# Designing a minibinder for toxin CcdB

The target is toxin CcdB from Henriciella: MDERFAVHEISDDPEQLIVLLQYPRVDTGPAVLVAPLLADKILRPIPPVTIDVVVRDKSFILATHQLSAFPKQLIGRRVGSLIDHEYDIQRALSRLFSGN

The starting minibinder is: SSEVFKQFLELTRKQFSRVQKYLEKNPGDDEDERRAILEQMKSTLEAQLDFYKEKADKDDEEAKEAIEGIEELIKEAEEKLQ

Predicted starting complex, target first:
Amino acid sequence: MDERFAVHEISDDPEQLIVLLQYPRVDTGPAVLVAPLLADKILRPIPPVTIDVVVRDKSFILATHQLSAFPKQLIGRRVGSLIDHEYDIQRALSRLFSGN
Amino acid sequence: SSEVFKQFLELTRKQFSRVQKYLEKNPGDDEDERRAILEQMKSTLEAQLDFYKEKADKDDEEAKEAIEGIEELIKEAEEKLQ
Repeated sequence: MDERFAVHEISDDPEQLIVLLQYPRVDTGPAVLVAPLLADKILRPIPPVTIDVVVRDKSFILATHQLSAFPKQLIGRRVGSLIDHEYDIQRALSRLFSGN
Repeated sequence: SSEVFKQFLELTRKQFSRVQKYLEKNPGDDEDERRAILEQMKSTLEAQLDFYKEKADKDDEEAKEAIEGIEELIKEAEEKLQ
């Protein structure tokens, strides 16, 4: 159903997009690990933990270091996928958790 | 620069508040679920904290403020877990 790196709206704030960071087959309990898509490019990128992406023809920064745990009920409509960025996202998460 | 740390802290506070409001509106008959959400949220705050401590220069005052803000949120989560 949900894919790793699927892009969703937040149920109570559909203007805010989030990206699922966990494999769908992993039992995460009542919450899922997500990271936000930030539309405002005045934020300074921090490669490799920030990744430039496009969703629905708009540019965003995926901020993996801004990871959050959301109740599953806050995960709204699926609007896209960042699977094409899989390597970059995996590298960002590896750098975040291992310092490499 | 230092402005970016403030913006990231505000985003973290916003997401923390969003989860807390969800838990308050759904006080729930499932205490185990509430605790699991709070524990996982606390874990993500700890990961953010470790990242900022690693990336911040020791003399960056605004990074220090962001770190203190995240530590405050961790303490709030811990209090709700008691």

All structures and binding outcomes here are computed predictions, untested by experiment.

## Q to K at position 48

Is this mutant predicted to strengthen or weaken binding? Predicted to weaken it, so the starting design remains the running best. On the binder's second helix, Q48 hydrogen-bonds to the backbone of target L67. Lysine keeps that bond and adds contact with target Q66, so the contacts leave the loss unexplained.

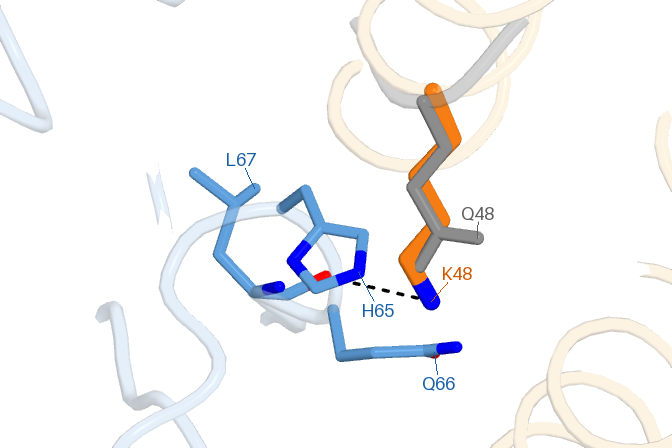
Q to K at position 48 near target H65, Q66 and L67, with the old side chain gray, the new one orange and target residues blue. The close-ups each come from a single predicted structure, whose polar contacts are dashed; the discussion ignores those that don't recur across predictions.

## V to F at position 19

Would this replacement be expected to raise or lower binding? Lower it sharply, most likely. V19, on the binder's first helix, rests against target F70 and P71. The mutant has no reliably modelled position on the target, perhaps because the ring is too bulky for this spot.

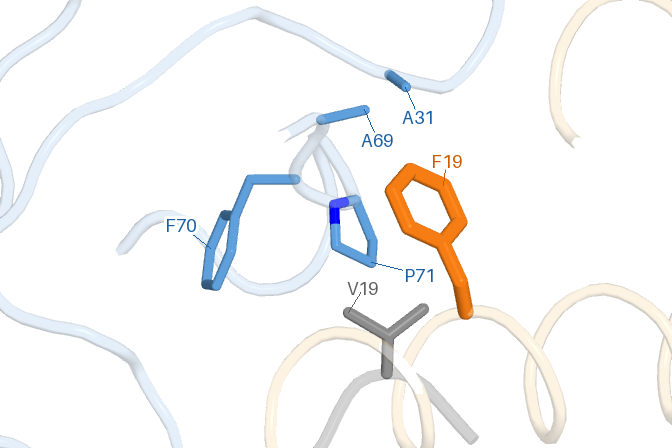
V to F at position 19, beside target A69, F70 and P71.

## Q to I at position 7

Does this mutant improve predicted binding? No, it is neither better nor worse, and Q7 stays. Glutamine on the first helix lies against target L43, and isoleucine reaches I42 as well. The extra hydrophobic contact apparently adds little.

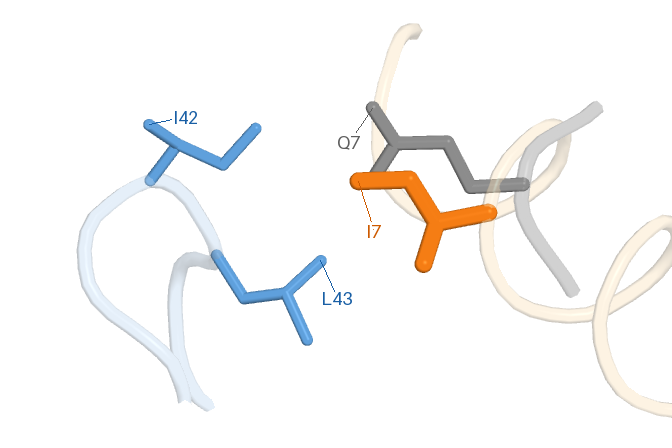
Q to I at position 7, beside target I42 and L43.

## R to H at position 18

Does this mutant gain or lose predicted affinity? It loses affinity. From the first helix, R18 lies along target I10, F70 and L74 and forms salt bridges with D12 and D13. Histidine, shorter and mostly uncharged, retains only a hydrogen bond to D12 and contact with D13. Losing both charge pairing and hydrophobic contact probably explains the drop.

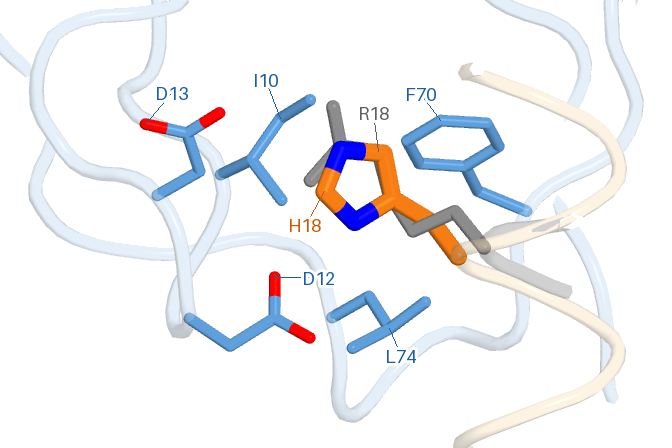
R to H at position 18, among target I10, D12, D13, F70 and L74.

## E to L at position 54

Is it true that this mutant and the running best are predicted to bind about equally? True, so E54 stays. Glutamate on the second helix only grazes target G99. Leucine makes fuller contact, but glycine has no side chain to bury, which may limit the benefit.

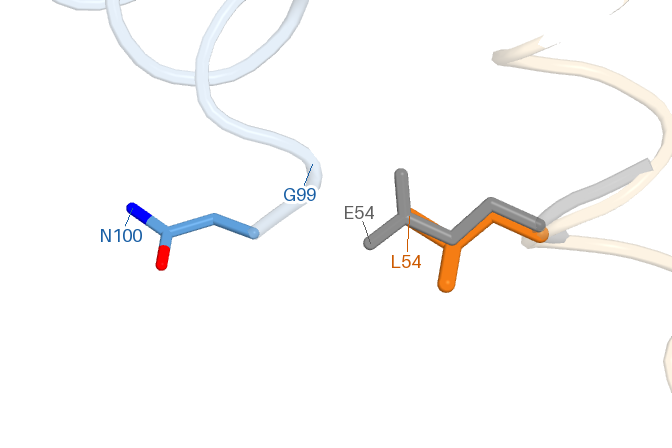
E to L at position 54, near target G99 and N100.

## Y to T at position 22

Does this mutant hold the target more tightly? Seemingly not; its predicted grip stays similar, and Y22 remains. Tyrosine on the first helix touches target P71, Q73 and L74 and hydrogen-bonds to Q73. Threonine keeps only P71 and L74, suggesting that the ring and its bond are dispensable.

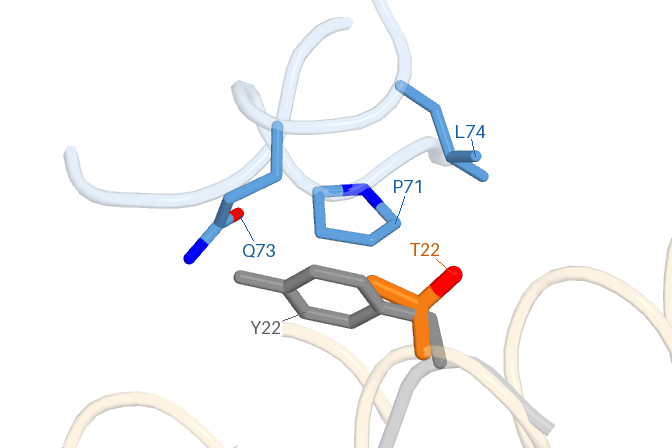
Y to T at position 22, beside target P71, Q73 and L74.

## Q to E at position 40

Is this replacement predicted to strengthen or weaken binding? Neither; predicted binding stays about the same, and Q40 stays. On the second helix, glutamine and the similarly shaped glutamate both meet target A31. The added charge seems tolerated but finds no partner.

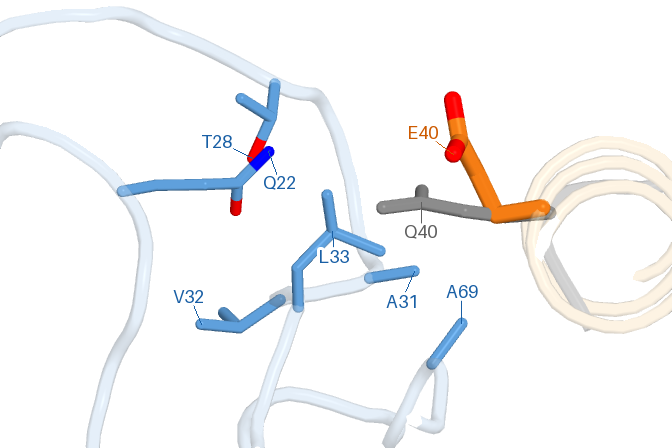
Q to E at position 40, near target T28, A31 and A69.

## Q to H at position 15

Relative to the running best, would this mutant be expected to bind better or worse? Worse, most likely. Q15 on the first helix leans against target F70. Histidine preserves that contact and adds a hydrogen bond to target S68, so the contacts do not account for the decline.

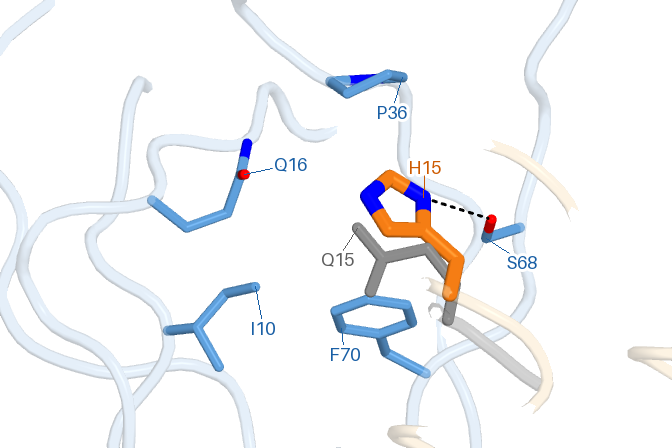
Q to H at position 15, near target S68 and F70.

## F to L at position 51

Does this replacement represent an improvement? No, a large predicted regression. F51 on the second helix sits against target V49, H65 and L96. Leucine loses V49, and binder Y52 loses its contact with H65. The broad ring probably fills this largely hydrophobic patch in a way leucine cannot.

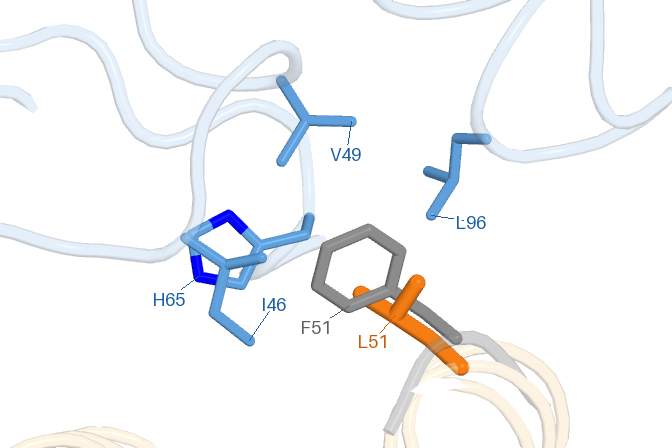
F to L at position 51, among target V49, H65 and L96.

## Q to D at position 40

Does this mutant gain or lose predicted affinity? Neither, and Q40 again stays. The shorter aspartate trades glutamine's contact with target A31 for glancing approaches to T28, A31 and A69. Since glutamate is also tolerated, this position seems to contribute little.

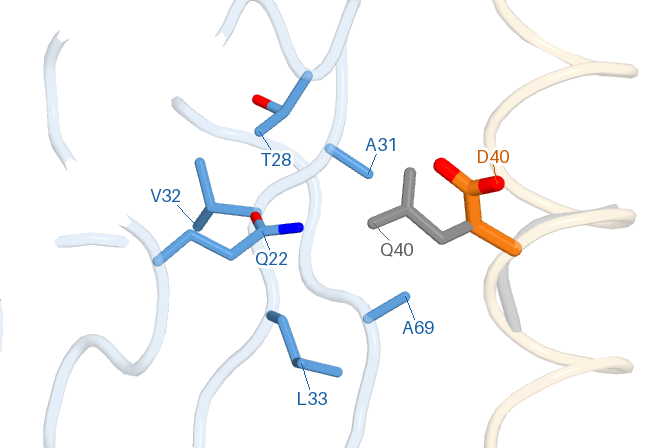
Q to D at position 40, near target T28, A31 and A69.

## F to V at position 51

Are this mutant and the running best expected to bind about equally? No, the mutant is predicted to bind worse. Like leucine, valine keeps target H65 and L96 but misses V49, again suggesting that the ring's reach matters. The contacts do not clearly show why the smaller valine costs less than leucine.

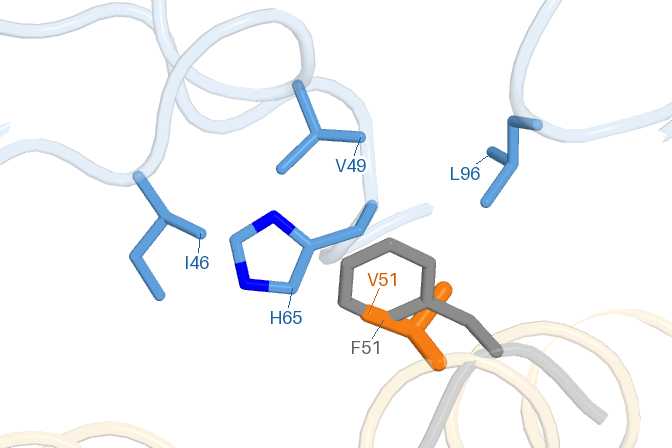
F to V at position 51, among target V49, H65 and L96.

## L to N at position 11

Does this mutant hold on more tightly? Seemingly not; its predicted grip loosens. L11 on the first helix nestles against target P36, L38 and Q66. Asparagine offers only a hydrogen bond to Q66, while binder Y52 loses its own bond to that residue. A polar group appears to be a poor substitute for hydrophobic contact here.

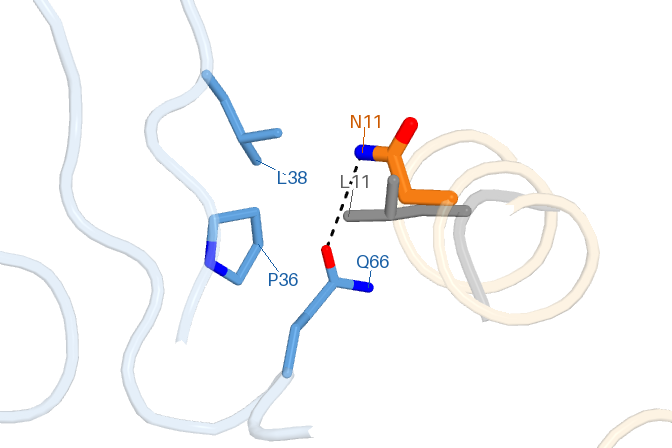
L to N at position 11, beside target P36, L38 and Q66.

## S to A at position 1

Is this mutant predicted to strengthen or weaken binding? Predicted to weaken it. S1, at the binder's tip, just brushes target R44, and alanine makes no consistent contact. Binder Y52 also loses contact with target H65, but why such a peripheral replacement matters is unclear.

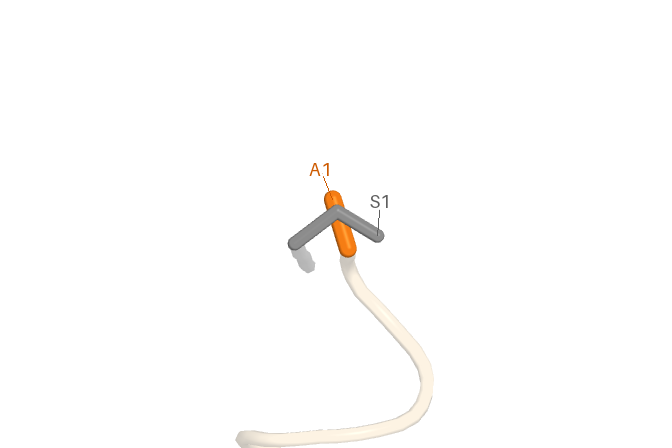
S to A at position 1, with no target residue close enough to draw.

## V to A at position 19

Would this replacement be expected to raise or lower binding? Lower it, most likely. Valine fits against target F70 and P71, whereas alanine only skims A69, P71 and L74. Together with the phenylalanine result, this suggests a site that needs filling but has little spare room.

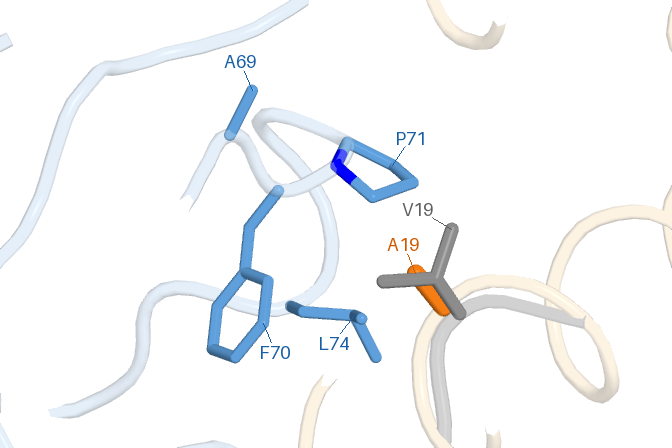
V to A at position 19, near target A69, F70, P71 and L74.

## V to Q at position 4

Does this mutant improve predicted binding? Yes, and it becomes the running best. V4, early in the first helix, contacts only target R44. Glutamine keeps that contact, reaches L43 and hydrogen-bonds to the R44 backbone. Its length and amide group probably help it anchor this target loop.

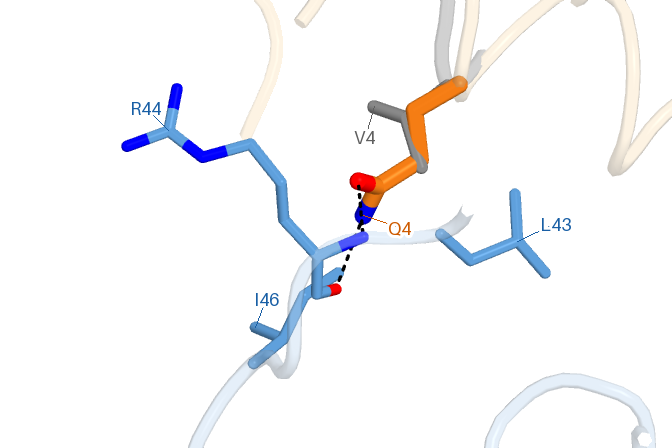
V to Q at position 4, beside target L43, R44 and I46.

## E to Y at position 33

Does this mutant gain or lose predicted affinity? It loses affinity against the running best, which now carries Q4. E33 on the second helix rests on target P30. Tyrosine does too, and adds a hydrogen bond to target Q73, so the contacts offer no reason for the loss.

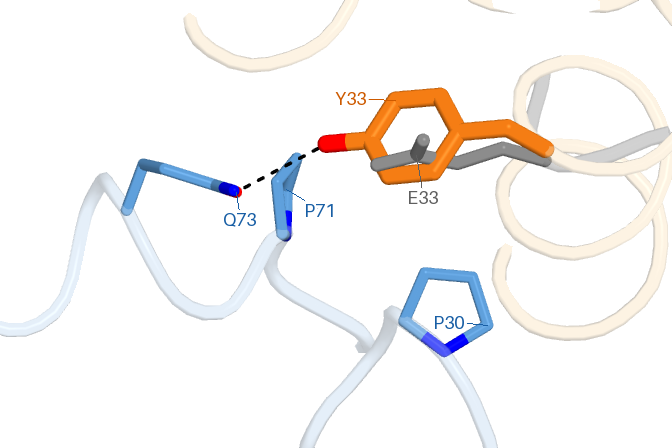
E to Y at position 33, near target P30, P71 and Q73.

## R to I at position 18

Is it true that this mutant should bind about as well as the running best? False; it is predicted to bind worse. Arginine pairs with target D13 and lies along I10, F70 and L74, while isoleucine hardly reaches any of them. As with histidine, the likely problem is lost length and positive charge.

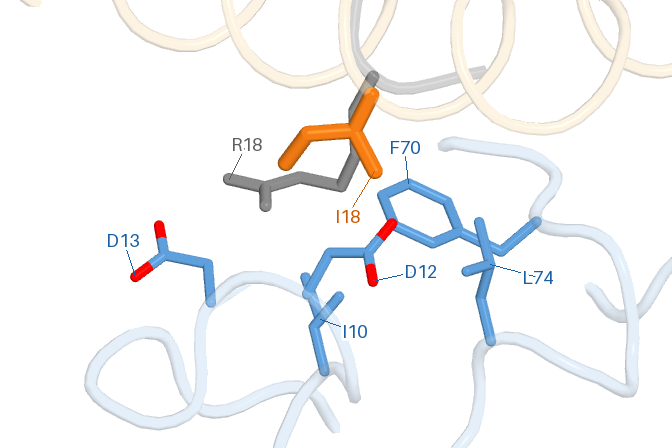
R to I at position 18, among target I10, D12, D13, F70 and L74.

## A to V at position 47

Does this mutant hold the target more tightly? Seemingly yes; predicted binding improves, and V47 joins Q4 in the running best. A47 on the second helix falls just short of firm contact with target L67 and F97. Valine meets both, plausibly filling a small hydrophobic gap. Binder Q40 also gains a hydrogen bond to the backbone of target T28.

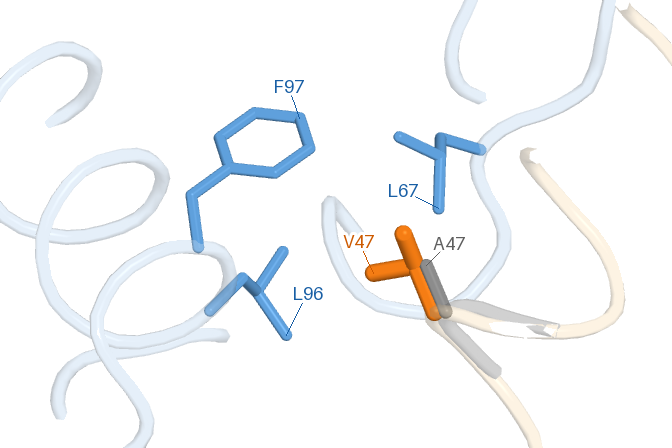
A to V at position 47, beside target L67, L96 and F97.

## F to M at position 51

Is this replacement predicted to strengthen or weaken binding? Predicted to weaken it greatly, so F51 stays. Methionine touches target H65 and L96 but loses V49, just as leucine and valine do. A flexible hydrophobic chain apparently cannot stand in for the flat ring.

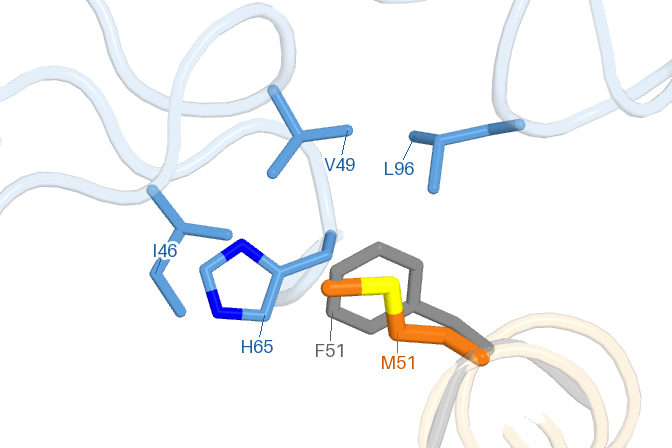
F to M at position 51, among target V49, H65 and L96.

## The resulting design

The overall best carries two replacements, V to Q at position 4 and A to V at position 47, and is predicted to bind far better than the starting design.

Its sequence is: SSEQFKQFLELTRKQFSRVQKYLEKNPGDDEDERRAILEQMKSTLEVQLDFYKEKADKDDEEAKEAIEGIEELIKEAEEKLQ

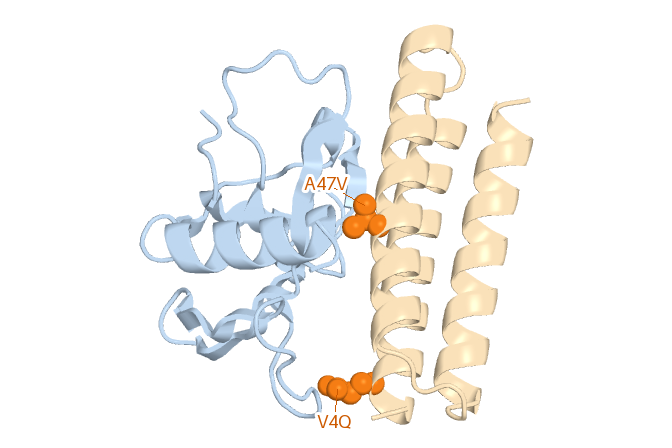
The whole final complex, with the target pale blue, the binder pale orange and the side chains that differ from the start as orange spheres.

## What this target wants from a binder

The predictions favor hydrophobic side chains sized to their sites: the ring of binder F51 against target V49, H65 and L96, binder L11 against target P36 and L38, binder V19 against target F70 and P71, and binder V47 against target L67 and F97. They also favor long polar side chains that reach a partner, with binder R18 pairing with target D12 and D13, and binder Q4 bonding to the backbone of target R44.

Binder positions 7, 22, 40 and 54 tolerate the replacements tried, without predicted gain. The predictions disfavor aliphatic side chains at 51, a much larger or smaller one at 19, a polar one at 11 and a shorter, uncharged one at 18. They also favor keeping binder S1, Q15, E33 and Q48, for reasons the contacts do not settle. An added hydrogen bond alone is no assurance of better predicted binding, as the mutants at 15 and 33 show.